The starting design is an antibody Fv that sits against a helical face and neighboring loops of a bacterial KTSC domain-containing protein.

Target: MRRRAVESESIASIGYDASRNELEIEFRQNGSVYRYFGVSPEVYIEFMAAESKGTYLNQVFKPREHRYIVVREGGQR

Starting design: VH: QVQLVQSGAEVKKPGASVKVSCKASGYTDDVDLMHWVRQAPGQGLEWMGRIWVEHGVTKYAPRLQDRVTMTRDTSTSTVYMELSSLRSEDTAVYYCAREILSRGLSEDVWGQGTTVTVSS VL: DVVMTQSPLSLPVTLGQPASISCKSSQSLLSSYGEERLNWFQQRPGQSPRRLIYKASNRASGVPDRFSGSGSGTDFTLKISRVEAEDVGVYYCMQDLQFPYTFGQGTRLEIK

Predicted complex (target, then binder):
Amino acid sequence: MRRRAVESESIASIGYDASRNELEIEFRQNGSVYRYFGVSPEVYIEFMAAESKGTYLNQVFKPREHRYIVVREGGQR
Amino acid sequence: QVQLVQSGAEVKKPGASVKVSCKASGYTDDVDLMHWVRQAPGQGLEWMGRIWVEHGVTKYAPRLQDRVTMTRDTSTSTVYMELSSLRSEDTAVYYCAREILSRGLSEDVWGQGTTVTVSS
Amino acid sequence: DVVMTQSPLSLPVTLGQPASISCKSSQSLLSSYGEERLNWFQQRPGQSPRRLIYKASNRASGVPDRFSGSGSGTDFTLKISRVEAEDVGVYYCMQDLQFPYTFGQGTRLEIK
């Protein structure tokens, strides 16, 4: 899944796979990568349009409680 | 500079379909949304829908969703809007508008408009 | 659908003087993540529309600083600090919080 770099203190990059409705977030602090399931294209578009990615993550995305897996563990990247 | 060039004016009879093209010049790695907006003579603007150009994912205005189809051809950088079962109230100028989402900023470029006339 | 109501619908202004256009929405345009999802567009005679303002108060690229947007919730204002001849046209507010996106009915600005 291709991720695009974003300007955020907490998020390094965000990616989306439209064929699977999957979204990936790379976290800046420790380089972990989470893959979220059941994410609509509209959510990804809205996320990428948000001025504050951190605010969108905490106020919109996390409350949606998407199932996820950790595709890269935090620590050394 | 990015430009959008639309196909030429069309005259149609009620019940026909029209397919308007919108060709983009220029490249982007950002999220690229093509909107379609129409304007009836002497009237305001009506949003018809959008297509996410990279993936072909669409969202249509509910009032039009049974009659509108938006597609793209990534090899020619062209987006199409097809409106079926035309009525006289579909007489309008049809605009494509490209919205590029980059770092929280929104840039948009509009095509020149395509006049579609529906008359018997 | 969110209804967008503009006033005035016709706005004659003396060249060099300020102009102010109101837009009211039938529902709050504040997103759950703190953005006012209100845009302003300008359409000059015989031309395609162009975006002037996004997220209520941000000027789009290339828009002169005499244009400013303000407001929150359901009440929004576009101001032109000093009207120039090139500002003649129709101004539309538009919400992009909910589908379908909807425009106000337009305000026609003229030089008197």
């Amino acid at each position: 899944m291709r991720r695009r770099a974003v300007e955020s203190e907490s998020i390094a990059s965000i990616g989306y796979d439209a064929s699977r409705n999957e979204l990936e977030i790379e976290f800046r602090q420790n380089g972990s990568v989470y893959r979220y399931f059941g994410v609509s294209p509209e959510v990804y578009i809205e996320f990428m349009a948000a001025e504050s990615k951190g605010t969108y993550l905490n106020q919109v995305f996390k409350p949606r409680e998407h199932r996820y897996i950790v595709v890269r563990e935090g620590g050394q990247r | 500079q990015v430009q959008l060039v639309q196909s030429g004016a069309e005259v149609k009879k009620p019940g026909a379909s029209v397919k308007v093209s919108c060709k983009a010049s220029g490249y982007t790695d950002d999220v690229d949304l093509m909107h379609w907006v129409r304007q009836a003579p002497g009237q305001g603007l009506e949003w018809m829908g959008r297509i996410w150009v990279e993936h072909g994912v669409t969202k249509y205005a509910p009032r039009l969703q049974d009659r509108v189809t938006m597609t793209r051809d990534t090899s020619t950088s062209t987006v199409y809007m097809e409106l079926s079962s035309l009525r006289s109230e579909d007489t309008a100028v049809y605009y494509c508008a490209r919205e590029i989402l980059s770092r929280g900023l929104s840039e948009d470029v509009w095509g020149q408009g395509t006049t579609v006339t529906v008359s018997s | 659908d969110v209804v967008m109501t503009q006033s005035p619908l016709s706005l004659p202004v003396t060249l060099g003087q300020p102009a102010s256009i109101s837009c009211k929405s039938s529902q709050s345009l504040l997103s759950s993540y703190g953005e006012e999802r209100l845009n302003w567009f300008q359409q000059r005679p015989g031309q395609s529309p162009r975006r002037l303002i996004y997220k209520a108060s941000n000027r789009a690229s290339g828009v002169p600083d005499r244009f400013s947007g303000s407001g929150s919730g359901t009440d929004f204002t576009l101001k032109i600090s000093r009207v120039e001849a090139e500002d003649v046209g129709v101004y539309y507010c538009m919400q992009d919080l909910q589908f379908p996106y909807t425009f106000g009915q337009g305000t026609r600005l003229e030089i008197k």

All structures and binding effects described here are computed, and confirming them would take experiments. Numbering runs sequentially along each chain, without an antibody scheme. Binder residues are marked heavy or light.

Heavy L33, R50 and W52 gather around target I45, while heavy V31 rests on target M48 and heavy L101 on target A49. Around this largely nonpolar patch, heavy D29, E54 and R103 form salt bridges with target R2, R4 and E7, respectively. Light Y33 lies against target E46, A50, T55, Y56 and V60. Each step mutates the working design, the best so far, and is compared with it.

## Step 1: light Y33R

Light Y33R ranks worse and is dropped. Tyrosine spreads across its patch and hydrogen bonds to target E46, whereas arginine keeps only the contact with target Y56. Heavy L33 and R50 also leave target I45. A flexible, charged chain seems a poor substitute for a broad aromatic ring here.

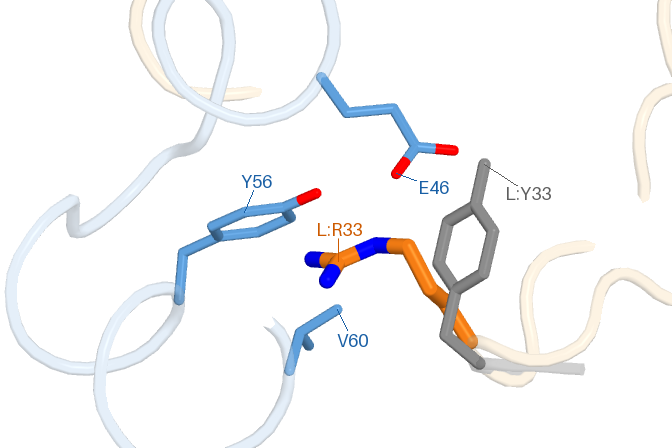
Light Y33R near target E46, Y56 and V60, with the old binder laid onto the new pose (old side chain gray, new orange, target blue). Throughout, dashed lines are the polar contacts of just the one model drawn; the text follows the consensus of the predictions, so the two can differ.

## Step 2: heavy V31F and K59Y

Heavy V31F with heavy K59Y is computed to be strongly unfavorable. Beforehand, the valine rests on target M48 and the lysine grazes target E42. The variant cannot be placed reliably, so crowding by the new rings is only a guess. The starting design stands.

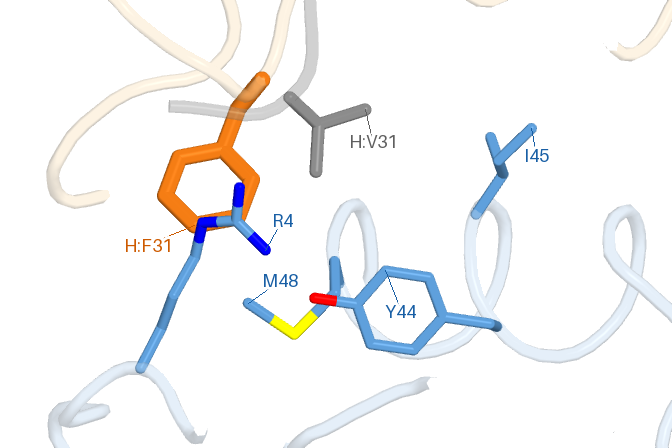
Heavy V31F laid onto the earlier pose, near target R4, Y44, I45 and M48.

## Step 3: heavy W52L and light S32D

With heavy W52L and light S32D, predicted affinity is higher, and both enter the working design. Leucine retains tryptophan's contacts with target Y44 and I45 but releases Y16 and P41. Heavy H55 now reaches target Y44 and hydrogen bonds to the target Y16 backbone, while heavy V31 trades target M48 for R4.

The light-chain serine skims target Q59 and V60, and its replacement has no steady partner. The smaller leucine may let its loop settle closer, but neither mutation can be credited alone.

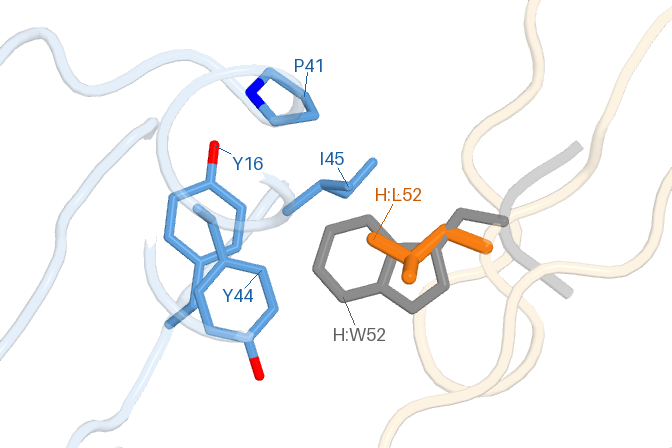
Heavy W52L beside target Y16, P41, Y44 and I45.

## Step 4: heavy H55F and D108N

Heavy H55F plus heavy D108N leaves the ranking about the same, and the pair is not kept. Phenylalanine stays on target Y16 and A18 but lacks histidine's backbone hydrogen bond and its contact with target Y44. Heavy V31 regains target M48, perhaps in compensation. Heavy position 108 has no lasting contact in either form.

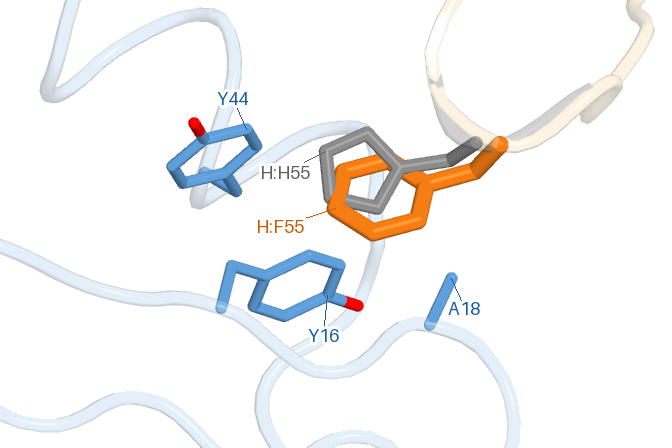
Heavy H55F beside target Y16, A18 and Y44.

## Step 5: heavy V31D

The predicted effect of heavy V31D is roughly neutral, so valine stays. Aspartate preserves the packing against target R4 and Y44, adding a salt bridge to the former and a hydrogen bond to the latter. Heavy L101, however, loses target A49. That loss, or the cost of stripping water from a carboxylate, may cancel the new bonds.

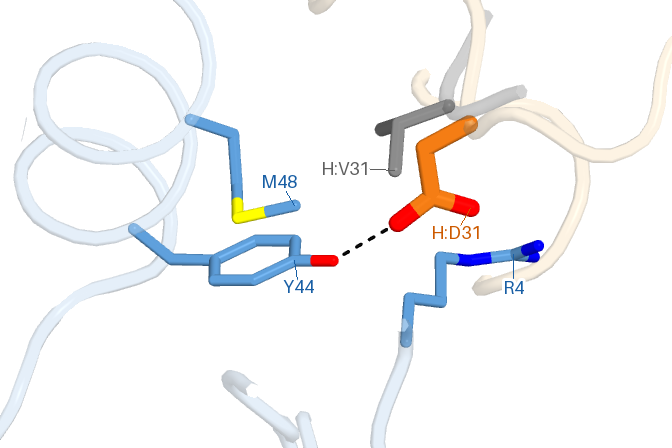
Heavy V31D among target R4, Y44 and M48.

## Step 6: light E36Q and Q98E

The variant carrying light E36Q and light Q98E is inferior by the score and is set aside. In effect, a negative charge moves from one light-chain loop to another. Neither position engages the target steadily before or after, so the contacts do not explain the result.

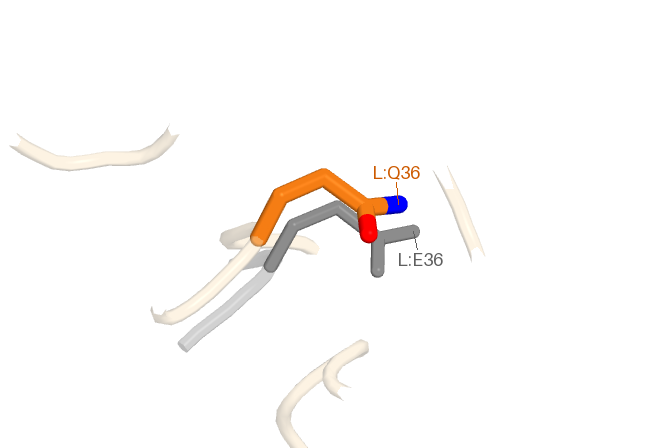
Light E36Q, with no target residue close enough to draw.

## Step 7: heavy L33E and H55L

Combining heavy L33E with heavy H55L ranks far worse, and neither is retained. No dependable pose emerges. Glutamate would put a charge where leucine meets the hydrocarbon of target I45, and leucine cannot reproduce histidine's hydrogen bond to the target Y16 backbone. Either change could contribute.

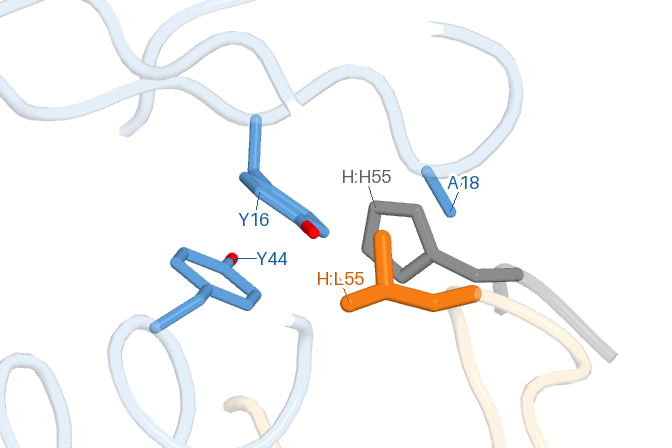
Heavy H55L laid onto the earlier pose, near target Y16, A18 and Y44.

## Step 8: light Q98E

On its own, light Q98E lowers predicted affinity and is discarded. Neither glutamine nor glutamate holds a target contact, leaving the cause unclear, although charge can act at a distance. This mutation may be enough to account for the loss in step 6.

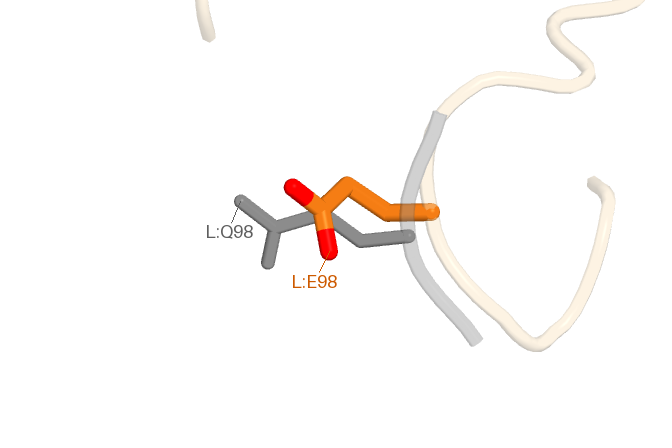
Light Q98E, with no target residue within drawing range.

## Step 9: heavy H55F

Heavy H55F alone is computed to be favorable and joins the working design. The hydrogen bond to the target Y16 backbone disappears, but this time the ring covers target Y44 as well as Y16 and A18, and heavy V31 recovers target M48. Nonpolar packing appears to outweigh the polar bond. The comparison with step 4 suggests that heavy D108N cancels the benefit there.

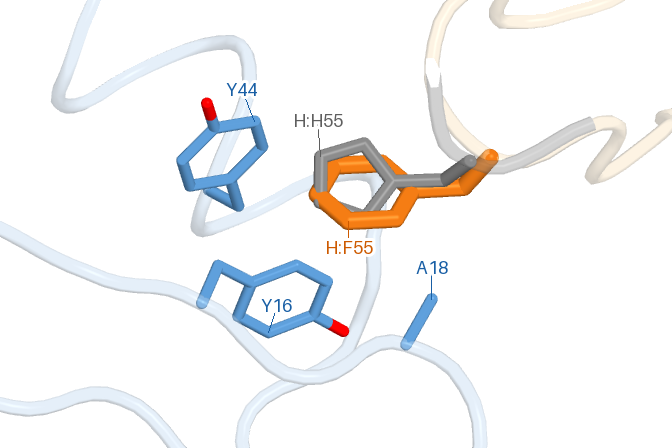
Heavy H55F with target Y16, A18 and Y44.

## Step 10: heavy L101I and light F99I

The predicted effect of heavy L101I with light F99I is negative, so both are dropped. Heavy position 101 still meets target A49, but light position 99 lets go of target E42. That glutamate also switches its salt bridge from heavy R50 to heavy K59. The rearrangement or the altered branching at heavy 101 could be responsible.

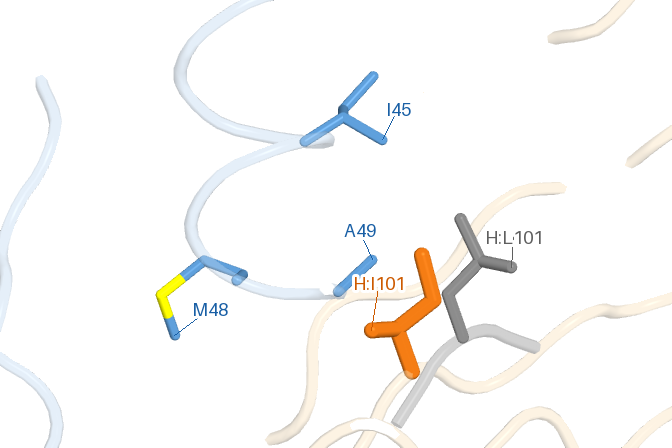
Heavy L101I near target I45, M48 and A49.

## Step 11: heavy R103Y and light F99L

Heavy R103Y and light F99L together rank about level with the working design, which stays as it is. Tyrosine replaces the salt bridge to target E7 with a hydrogen bond to its backbone, and lies against target E7 and K53. Light L99 loses the contact with target E42. The mutations may each be tolerated, or may offset one another.

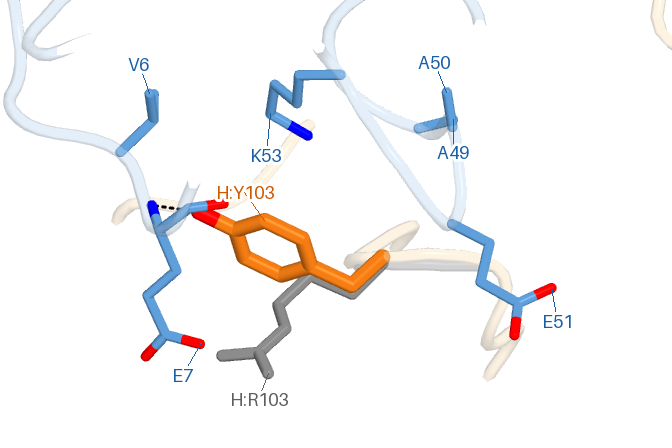
Heavy R103Y near target V6, E7, A49, A50, E51 and K53.

## Step 12: heavy V31W

Predicted affinity is much lower with heavy V31W, and valine remains. Valine fits against target I45 and M48, whereas tryptophan spans R4, Y44 and M48. Heavy D30 gains a salt bridge to target R4, but heavy D29, R50 and L101 lose their links to target R4, E42 and A49. The large ring probably dislodges its neighbors, a reading consistent with step 2 and the tolerance for compact aspartate.

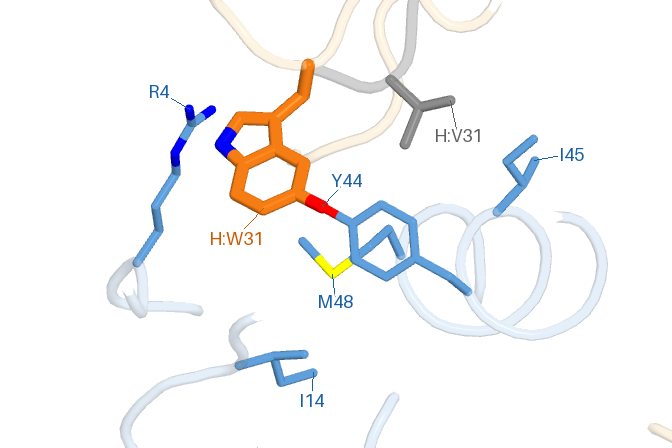
Heavy V31W among target R4, I14, Y44, I45 and M48.

## Step 13: heavy D29S and L101Y

Heavy D29S with heavy L101Y is far inferior by the score and is rejected. Heavy position 29 loses its backbone hydrogen bond to target R4, and tyrosine meets target E46 where leucine meets A49. The pose shifts, taking light Y33 off target T55 and Y56. A lost anchor, added bulk or both may drive the movement.

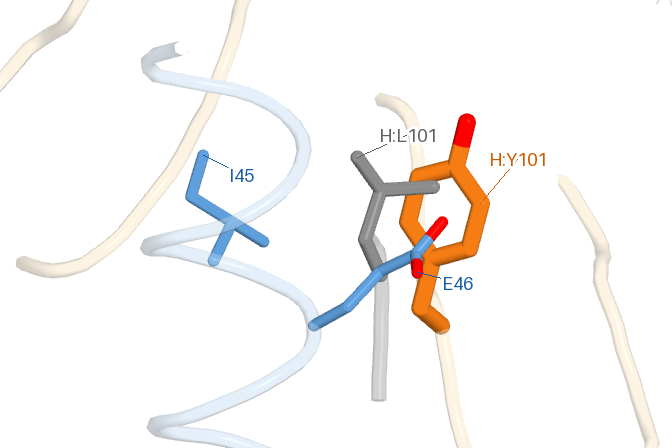
Heavy L101Y near target I45 and E46, with the old binder laid onto the new pose.

## Step 14: heavy S102A and G104L

The pairing of heavy S102A and heavy G104L ranks worse and goes no further. Heavy position 102 has no stable partner either way. Glycine makes a backbone-to-backbone hydrogen bond with target A49, while leucine only brushes target E51. A side chain here plausibly prevents the close approach that this bond needs.

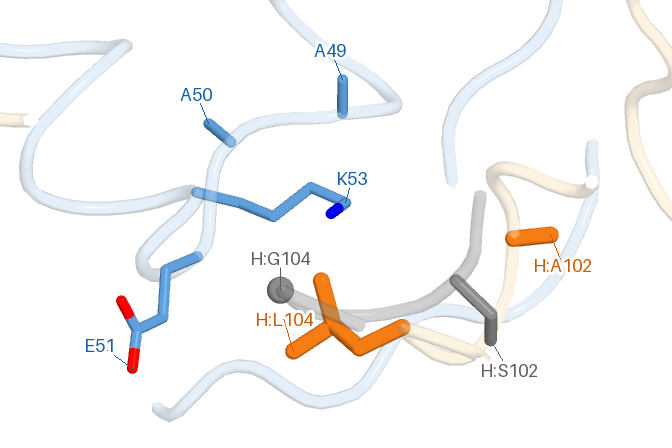
Heavy G104L and S102A near target A49, A50, E51 and K53, with the old binder laid onto the new pose.

## Step 15: heavy V53L and L105K

Heavy V53L with heavy L105K is superior by the score, and both are carried forward. Neither site touches the target steadily before or after, but heavy E54 gains a hydrogen bond to target Y44. The benefit may be indirect, through loop shape or charge, and cannot be assigned to either mutation.

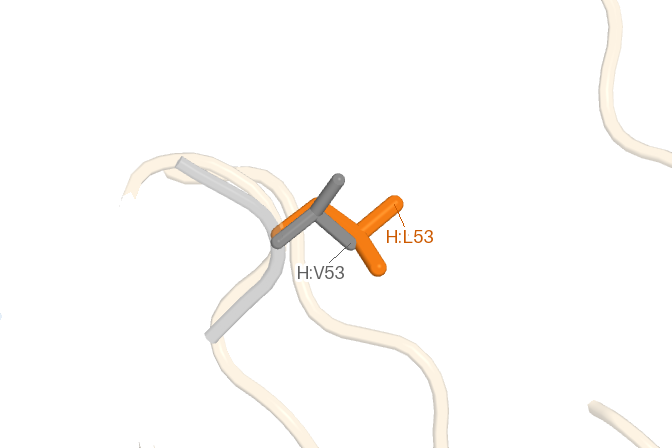
Heavy V53L, with no target residue near enough to show.

## Step 16: heavy L33T

Heavy L33T has a large negative predicted effect, so leucine is kept. Leucine sits against target I45, which the shorter, more polar threonine scarcely reaches. Heavy V31 also loses target I45, and heavy L52 and E54 lose their links to target Y44. Leucine's reach seems to support the surrounding cluster.

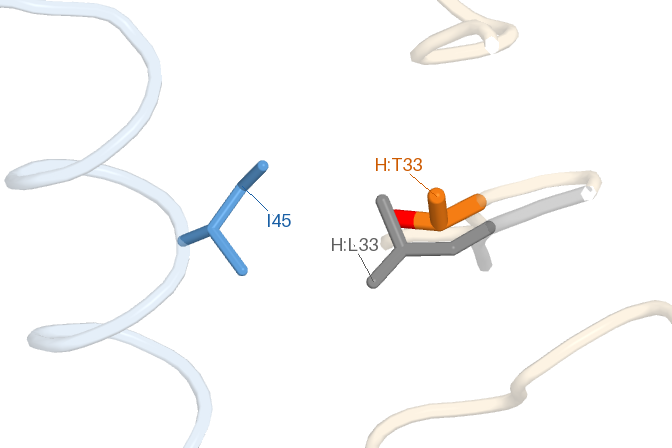
Heavy L33T beside target I45.

## Step 17: heavy L33I and G104R

Together, heavy L33I and heavy G104R give much lower predicted affinity and are not adopted. Isoleucine still contacts target I45, but arginine forfeits glycine's backbone bond to target A49 and merely grazes target E7. Heavy E54 and F55 both lose hold of target Y44. The glycine loss echoes step 14, though isoleucine, branched near the backbone like threonine, may also fit poorly.

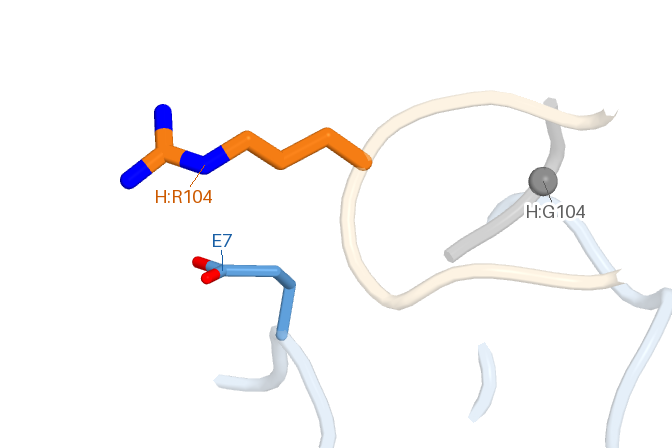
Heavy G104R near target E7, with the old binder laid onto the new pose.

## Step 18: heavy F55W and K59D

Heavy F55W with heavy K59D is computed to be highly unfavorable, leaving the working design unchanged. Tryptophan keeps target Y16 and A18 but exchanges Y44 for D17. Aspartate loses lysine's glancing contact with target E42, and light F99 leaves that residue too. An oversized ring and repulsion between acids are both plausible causes.

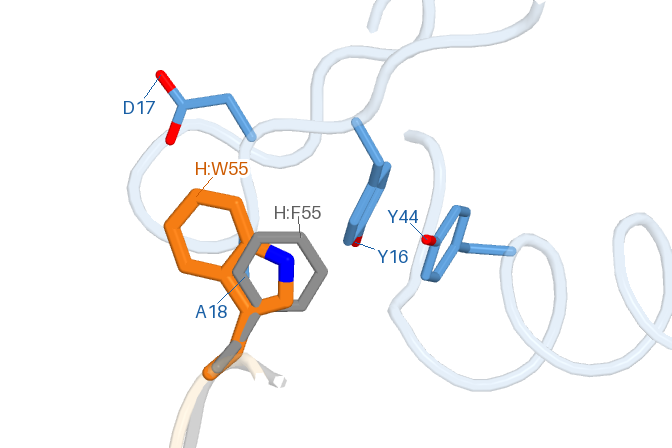
Heavy F55W beside target Y16, D17, A18 and Y44.

## The resulting design

The best design is that of step 15, which ranks far better than the start and has a confidently predicted interface. It carries heavy W52L, V53L, H55F and L105K, plus light S32D.

Final design: VH: QVQLVQSGAEVKKPGASVKVSCKASGYTDDVDLMHWVRQAPGQGLEWMGRILLEFGVTKYAPRLQDRVTMTRDTSTSTVYMELSSLRSEDTAVYYCAREILSRGKSEDVWGQGTTVTVSS VL: DVVMTQSPLSLPVTLGQPASISCKSSQSLLSDYGEERLNWFQQRPGQSPRRLIYKASNRASGVPDRFSGSGSGTDFTLKISRVEAEDVGVYYCMQDLQFPYTFGQGTRLEIK

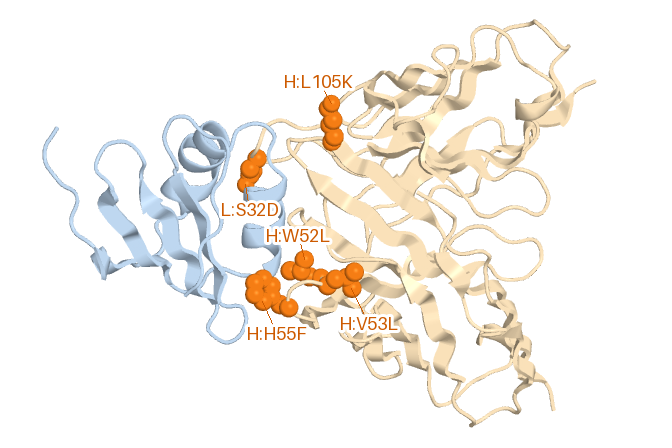
The final complex, with the target pale blue, the binder pale orange and side chains that differ from the start as orange spheres.

The predictions favor moderately sized nonpolar side chains on target Y44, I45, M48 and A49, supplied by heavy V31, L33, L52 and L101. Aromatic rings suit the flanks: phenylalanine at heavy 55 against target Y16, A18 and Y44, and tyrosine at light 33 against target A50, T55, Y56 and V60. Glycine at heavy 104 allows a backbone bond to target A49. Complementary charges complete the modelled interface, pairing heavy R50, E54 and R103 with target E42, R4 and E7, and light D32 with target R64.

Single mutations argue against great bulk at heavy 31, a short polar residue at heavy 33, arginine at light 33 and glutamate at light 98. Paired mutations suggest, less certainly, avoiding larger rings at heavy 55, an aromatic at heavy 101 and bulky replacements for heavy G104. Overall, the predictions favor side chains that fit while preserving their neighbors' contacts.